The target is a putative nucleotidyltransferase from Cyanophyceae: MIQSISSAQLASYRAHGQKREQERREYQLLRQQKGWFVARQSAQILKQEFRAKRVKLFGSMLYLKRIHRESDLDIAVEGLIDCQYFQAVTRLLDLSDLSVDLVQVEHINTKLLTIINQEGVDL

The starting nanobody, numbered sequentially along its chain, is: QVKLQQSGGGLVQPGGSLRLSCAASESIFNFFFFGWYRQAPGNQRELVATIDPFGFPLYADSVKGRFTISRDNAKNTVYLQMNNLEPGDTAVYYCNLTIFITPDTPIQYWGQGTQVTVSS

Predicted starting complex, target first:
Amino acid sequence: MIQSISSAQLASYRAHGQKREQERREYQLLRQQKGWFVARQSAQILKQEFRAKRVKLFGSMLYLKRIHRESDLDIAVEGLIDCQYFQAVTRLLDLSDLSVDLVQVEHINTKLLTIINQEGVDL
Amino acid sequence: QVKLQQSGGGLVQPGGSLRLSCAASESIFNFFFFGWYRQAPGNQRELVATIDPFGFPLYADSVKGRFTISRDNAKNTVYLQMNNLEPGDTAVYYCNLTIFITPDTPIQYWGQGTQVTVSS
């Protein structure tokens, strides 16, 4: 015998689903805001401690709907001396638990550079 | 403790405009975002717009080109200019302030909410 679901039970299922979706969207926003916070700190460090000329944020942190638990912080830097690269990455990784992808614009192909210049946000 | 005082809102015809204001009770020295959210009856609260301390705004797709978020640092106030309003914009609008002390410790403050009604 199949039991029918009451209107009250159906309303409860919908409310629970709406609450979970709200929590997911709020998580995405807070993670993006965390990413922006760390990106601005990273740019300050790269410019002040490593004498970088320009720093841009690019990649998934620019697009709220693409944010998930493992989204990287994608940072493009101009004017970071090659021998300082690992020191810079280590310094940035100390800021948070975010994975950081630090890209020196002097060492990437023209297609990627064009994307960063067109879509990236100056920090 | 920071308090957020909202003002503005009200009843408007489709195609009309409103401006919402939200003032923080004190200056904010940490890295922060002001934001506007809205919630219609029976729906989830949704993001409308945010603005960071350097003035960089982000908008929900549904409001791009119609809404503008801005801030006045001297007054610790965030604004939402809403143009070309549609009945689907009817909601209670909430101001949010999110402060980062460290990357892992955001603190959020919410305004009391203000009703916006777009009557057909």

All structures and effects described here come from prediction, not measurement, and real binding may differ.

## Variant 1

What happens when the nanobody's Phe32 changes to Asn (CDR1), with Asp52 to Asn and Leu58 to Asp (CDR2)?

The mutations are predicted to stabilize the complex, and this becomes the running best. Asp58 rests against target Leu64, whereas leucine only grazed target Gln32. Asn52 gives up a salt bridge to target Arg40, and position 32 makes no steady contact either way. These contacts do not clearly explain the gain.

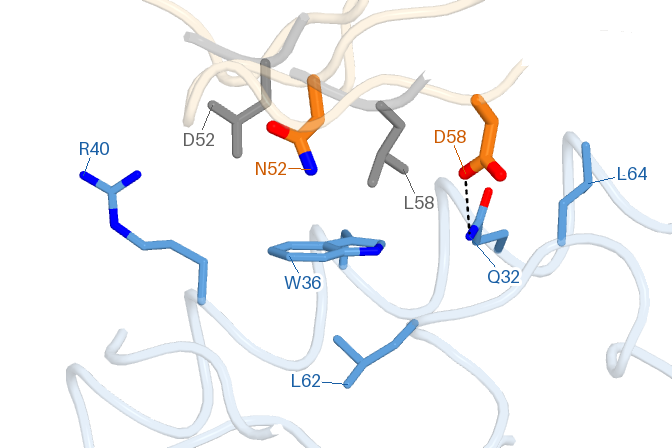
Leu58 to Asp and Asp52 to Asn near target Trp36, Arg40 and Leu64, with old side chains gray, new ones orange and target residues blue. Here and below, any dashes link polar atoms that lie close in one sampled model; some don't hold up in repeat predictions, and the text doesn't count them.

## Variant 2

How does the running best respond to Thr50 to Ala and Asp58 to Asn (CDR2), plus Phe100 to Tyr and Pro103 to Leu (CDR3)?

Strong destabilization is predicted. Asn58 and Tyr100 add hydrogen bonds to target Gln32 and Gln33 respectively, and Leu103 keeps proline's partners. However, Ala50 nearly loses target Leu29, while target Lys34 loses its packing with position 100 and its salt bridge with nanobody Asp104. The new hydrogen bonds apparently cannot compensate.

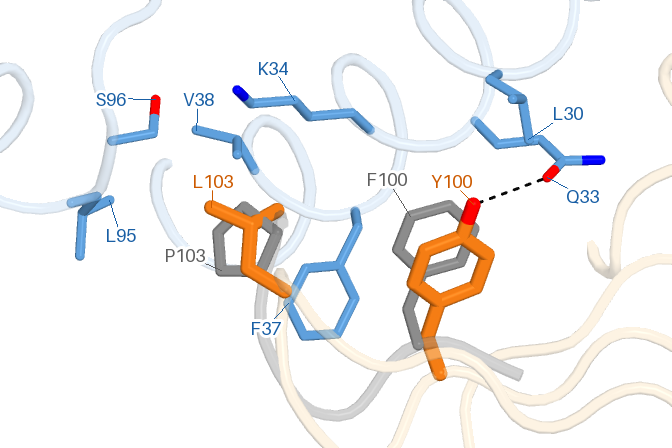
Pro103 to Leu and Phe100 to Tyr beside target Gln33, Lys34, Phe37 and Val38.

## Variant 3

What follows from Phe33 to Tyr (CDR1), Phe56 to Tyr, Pro103 to Thr and Asp104 to Glu?

This set is predicted to destabilize the complex greatly. Tyr56 gains contact with target Trp36 as Tyr33 loses it. Thr103 no longer reaches target Lys34 or Val38, and Glu104 fails to keep the Lys34 salt bridge. A looser CDR3 grip on this helix may be responsible.

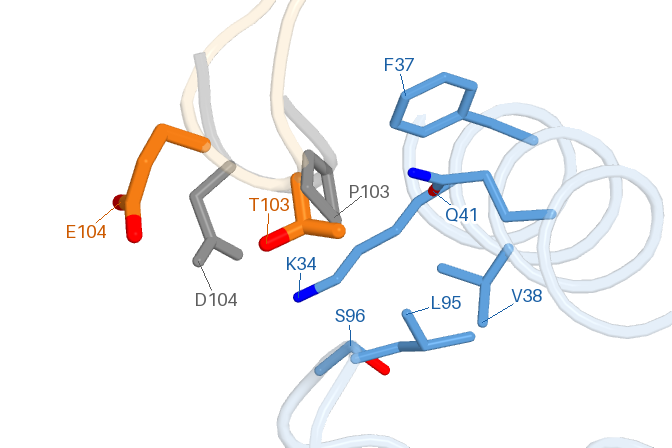
Pro103 to Thr and Asp104 to Glu near target Lys34, Phe37 and Val38.

## Variant 4

How do Phe54 to Trp (CDR2), Phe100 to Arg and Ile101 to Val fare?

The predicted complex is far less stable. Trp54 and Val101 keep their predecessors' contacts. Arg100 still lies against target Gln33, Lys34 and Phe37 and adds a hydrogen bond to the target's Leu30 backbone. Placing a positive charge beside that lysine may be costly, though the mutation is not tested alone.

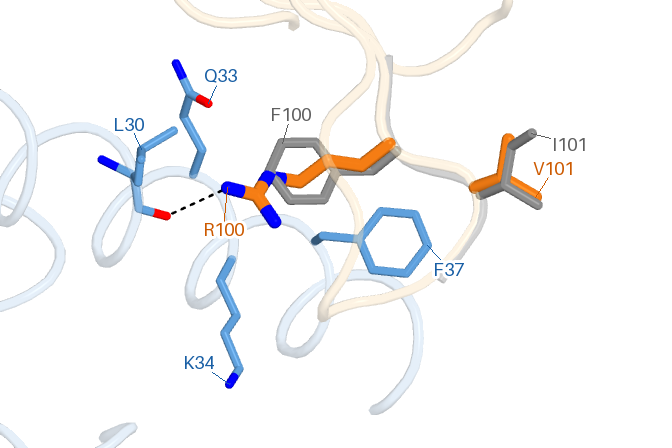
Phe100 to Arg and Ile101 to Val beside target Leu30, Gln33, Lys34 and Phe37.

## Variant 5

What about Phe33 to Asp, Asn52 to Glu, Phe56 to Tyr and Thr102 to Phe?

They are predicted to destabilize the complex severely, leaving no reliable binding arrangement to inspect. Phe33 had lain against target Gln33 and Trp36, and Asn52 had brushed Trp36. Two acidic groups may suit that aromatic surface poorly.

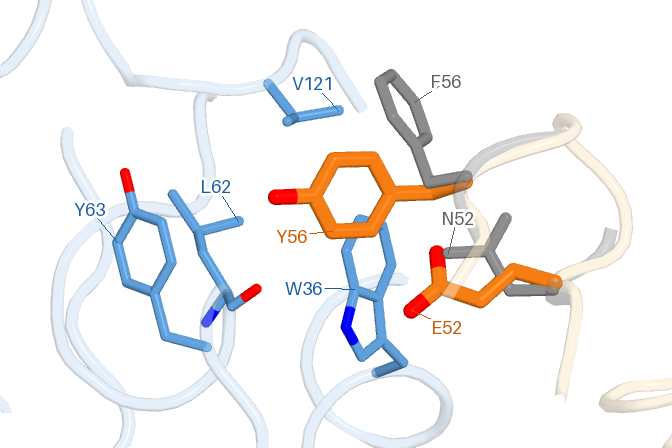
Phe56 to Tyr and Asn52 to Glu, laid onto the earlier design's pose, near target Trp36, Leu62 and Val121.

## Variant 6

What is the effect of Phe31 to Trp (CDR1) with Thr98 to Gln, Phe100 to Tyr and Ile101 to Phe (CDR3)?

A large loss of stability is predicted, and the nanobody's placement becomes uncertain. Phe31 and Phe100 had both pressed against target Phe37. All four replacements are larger, so crowding is one possible cause.

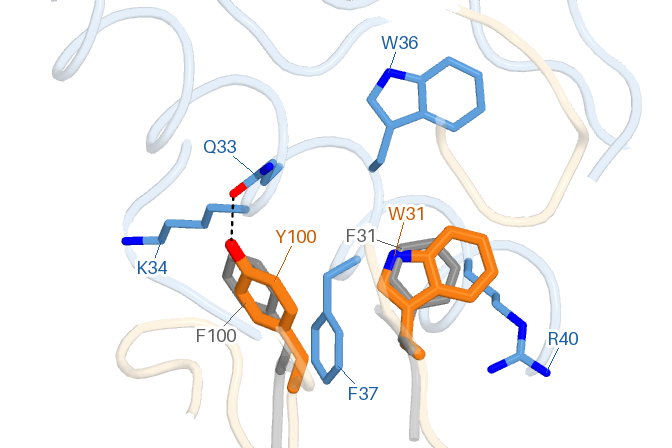
Phe100 to Tyr and Phe31 to Trp, with target Lys34, Trp36, Phe37 and Arg40.

## Variant 7

How does Phe33 to Asp behave when paired with Asn52 to Phe?

The pair is predicted to destabilize the complex sharply, with no dependable pose. Both positions had touched target Trp36. Asp33 also appears in variant 5, which suggests that a charge here is unfavorable, but position 52 changes both times.

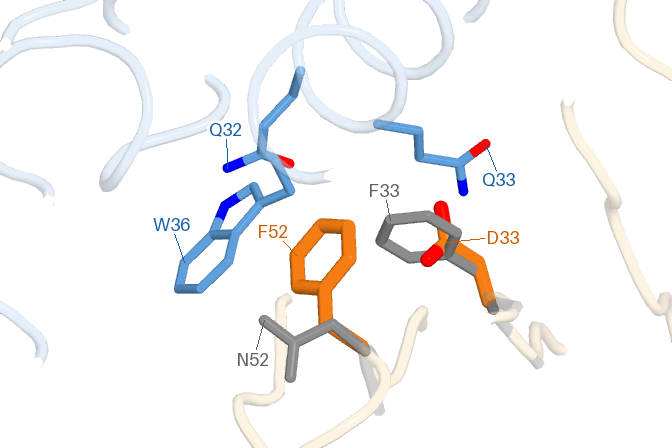
Asn52 to Phe and Phe33 to Asp, laid onto the earlier design's pose, near target Gln32, Gln33 and Trp36.

## Variant 8

What do Phe56 to Ile and Pro106 to Tyr (CDR3) do together?

They are predicted to stabilize the complex, and both carry forward into the new running best. Ile56 keeps target Val121 and adds Trp36. Tyr106 reaches target Leu30, where proline had no steady contact. Either addition could help by burying more nonpolar surface.

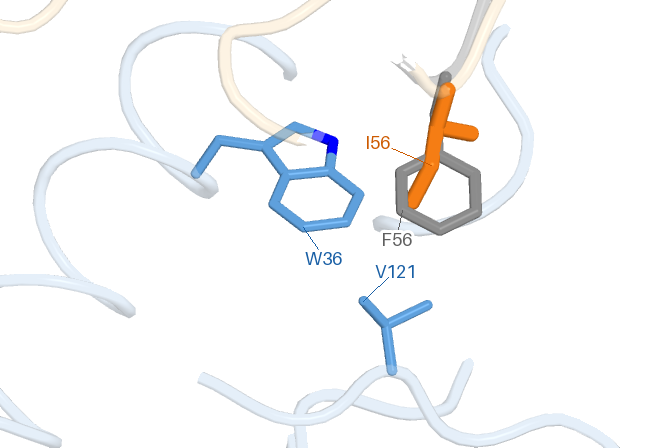
Phe56 to Ile beside target Trp36 and Val121.

## Variant 9

Where do Phe31 to Tyr, Asn52 to Gln and Phe100 to Met lead?

Predicted stability falls. Gln52 gains hydrogen bonds to target Trp36 and the Leu62 backbone, and Met100 keeps the same partners. Tyr31 forms a backbone hydrogen bond with target Arg40 but leaves Trp36 and Phe37. Flexible methionine may cover the helix less well than a flat ring, though its effect is not isolated.

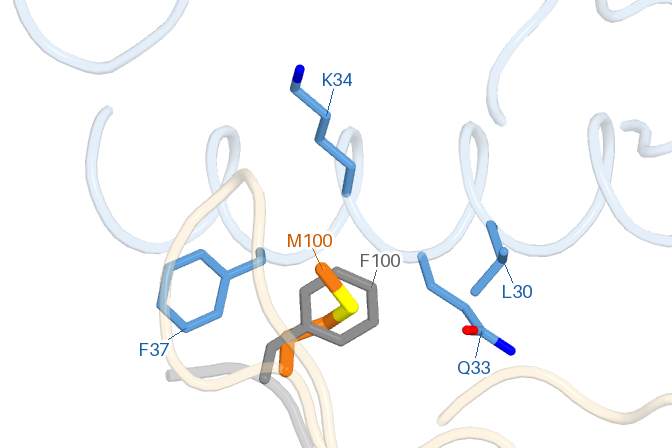
Phe100 to Met beside target Leu30, Gln33, Lys34 and Phe37.

## Variant 10

What results from Thr98 to Ile, Phe100 to His and Asp104 to Glu?

The variant is predicted to destabilize the complex. Ile98 gains packing against target Leu30 and Gln33, His100 retains phenylalanine's neighbors, and Glu104 keeps the salt bridge to target Lys34. The contacts leave the loss unexplained, although histidine is a more polar partner for target Phe37.

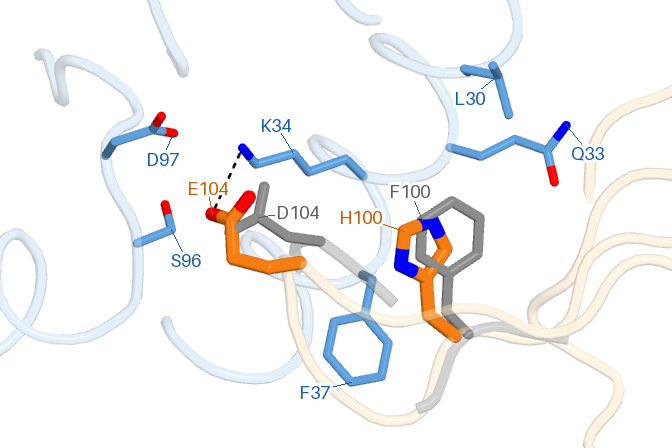
Phe100 to His and Asp104 to Glu near target Gln33, Lys34, Phe37 and Asp97.

## Variant 11

How does the complex take Asn32 to Ala, Asn52 to Asp, Thr102 to Ser and Asp104 to Asn?

It is predicted to become less stable. Asp52 makes no steady contact, so its original salt bridge does not return. Asn104 reduces the salt bridge with target Lys34 to a hydrogen bond, while positions 32 and 102 change little. These losses may outweigh a new salt bridge between nanobody Asp58 and target Arg25.

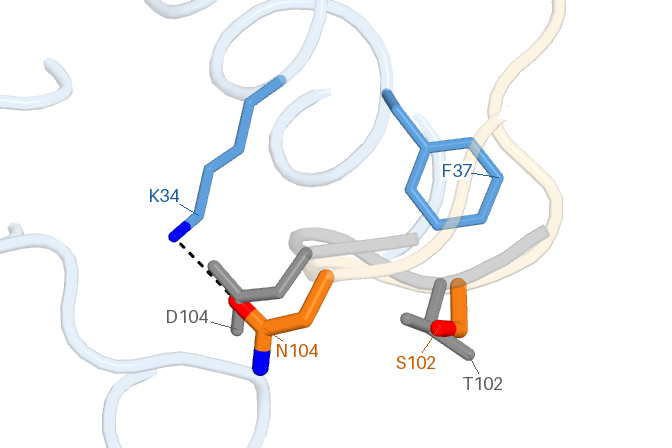
Asp104 to Asn and Thr102 to Ser near target Lys34 and Phe37.

## Variant 12

What comes of Phe31 to Pro with Ile101 to Thr?

Destabilization is predicted. Pro31 keeps target Phe37 and Arg40 but loses Trp36, and Thr101 only skims Phe37, as isoleucine did. Reduced nonpolar coverage around the two target rings is a plausible cause.

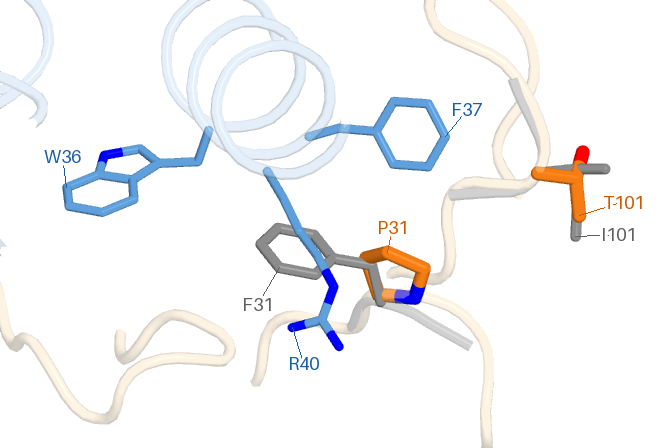
Phe31 to Pro and Ile101 to Thr near target Trp36, Phe37 and Arg40.

## Variant 13

What if Phe31 to Leu accompanies Thr98 to Glu, Phe100 to Ile and Ile101 to Thr?

The combination is predicted to destabilize the complex heavily, and no trustworthy pose emerges. It removes both rings that lay against target Phe37 and puts a charge near target Gln33. Either could matter.

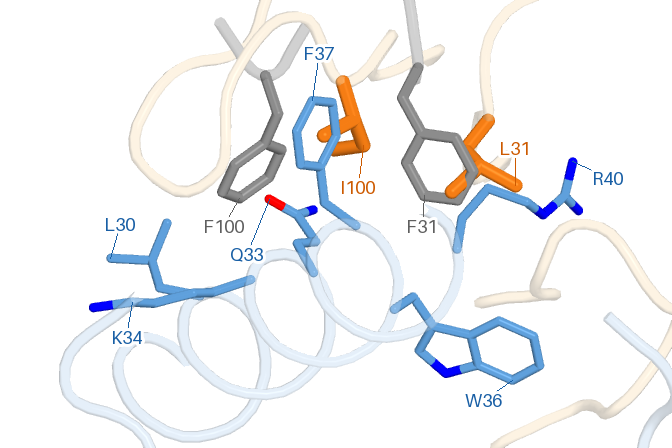
Phe31 to Leu and Phe100 to Ile, with target Gln33, Trp36, Phe37 and Arg40.

## Variant 14

What happens with Phe31 to Pro, Phe33 to Pro, Phe54 to Ala and Gln108 to Asn (CDR3)?

These mutations are predicted to stabilize the complex, giving a new running best. Pro31 leaves target Trp36 and Phe37 but keeps Arg40, adding a backbone hydrogen bond. Pro33 keeps target Gln33 and Trp36, adds Gln32, and forms a backbone hydrogen bond with Gln33. Ala54 moves from target Trp36 and Leu123 to Val121, while position 108 loses a faint contact.

Nanobody Leu47 and Asn52 also gain hydrogen bonds, so shedding three bulky rings may let the binder settle closer. Pro31 was part of a loss in variant 12, suggesting that its value depends on the accompanying mutations.

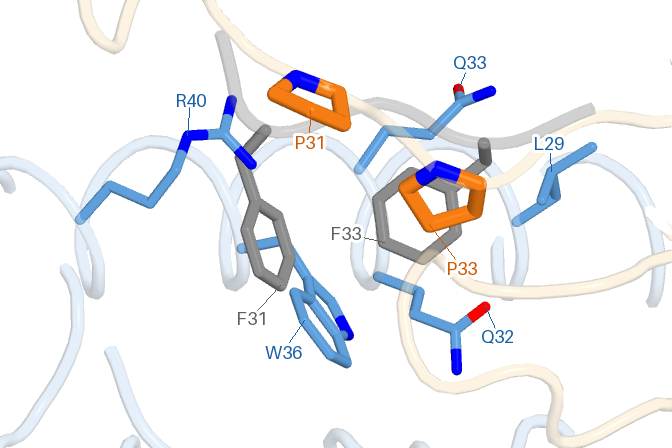
Phe33 to Pro and Phe31 to Pro, with the old binder laid onto the new pose, beside target Gln32, Gln33, Trp36 and Arg40.

## Variant 15

What is the result of Asn30 to Arg (CDR1), Ala54 to Val and Tyr106 to Pro?

Predicted stability is essentially unchanged, so the running best stays. Val54 adds contact with target Trp36, but Pro106 loses target Leu30. Arg30 trades a backbone hydrogen bond to target Arg40 for packing against it, bringing like charges together. Gains and losses may cancel.

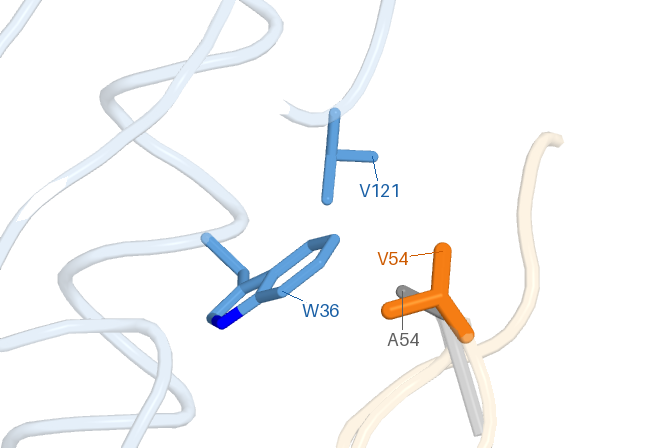
Ala54 to Val beside target Trp36 and Val121.

## What the target favors

Variant 14, which includes the mutations from variants 1 and 8, is the overall best, with a confidently modelled interface and far greater predicted stability than the start: QVKLQQSGGGLVQPGGSLRLSCAASESIFNPNPFGWYRQAPGNQRELVATINPAGIPDYADSVKGRFTISRDNAKNTVYLQMNNLEPGDTAVYYCNLTIFITPDTYINYWGQGTQVTVSS

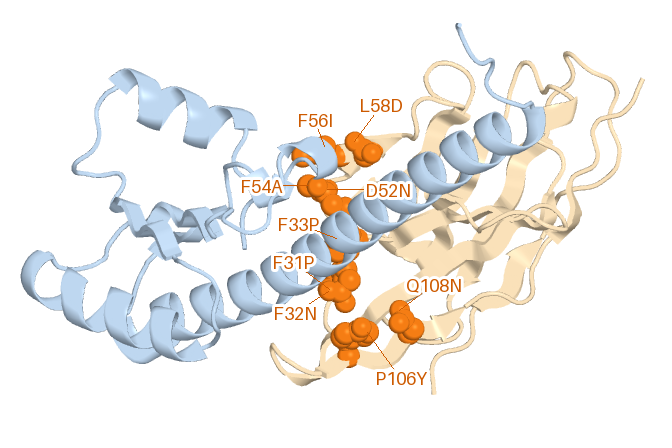
The final complex, with the target pale blue, the binder pale orange and side chains that differ from the start as orange spheres.

Because mutations always come in groups, single-position preferences are inferences. The predictions favor nonpolar CDR3 coverage of the target helix bearing Leu30, Gln33, Lys34, Phe37 and Val38, supplied by Phe100 and Pro103. Tyr106 adds coverage but may be dispensable. Near target Trp36 and Arg40, they favor compact Pro31, Pro33 and Ala54 in combination, with neutral Asn52. Nearby, nonpolar Ile56 rests against target Tyr63.

Opposite charges pair up elsewhere: nanobody Asp58 with target Arg25 and Lys65, and framework Arg45 with target Glu26. Nanobody Leu47 and Thr50 cover target Leu29.

The predictions argue against replacing Phe100, Pro103, Asn52 or Asp104, or placing aspartate at nanobody position 33, since every such variant loses predicted stability. They also caution against giving up close packing for extra hydrogen bonds.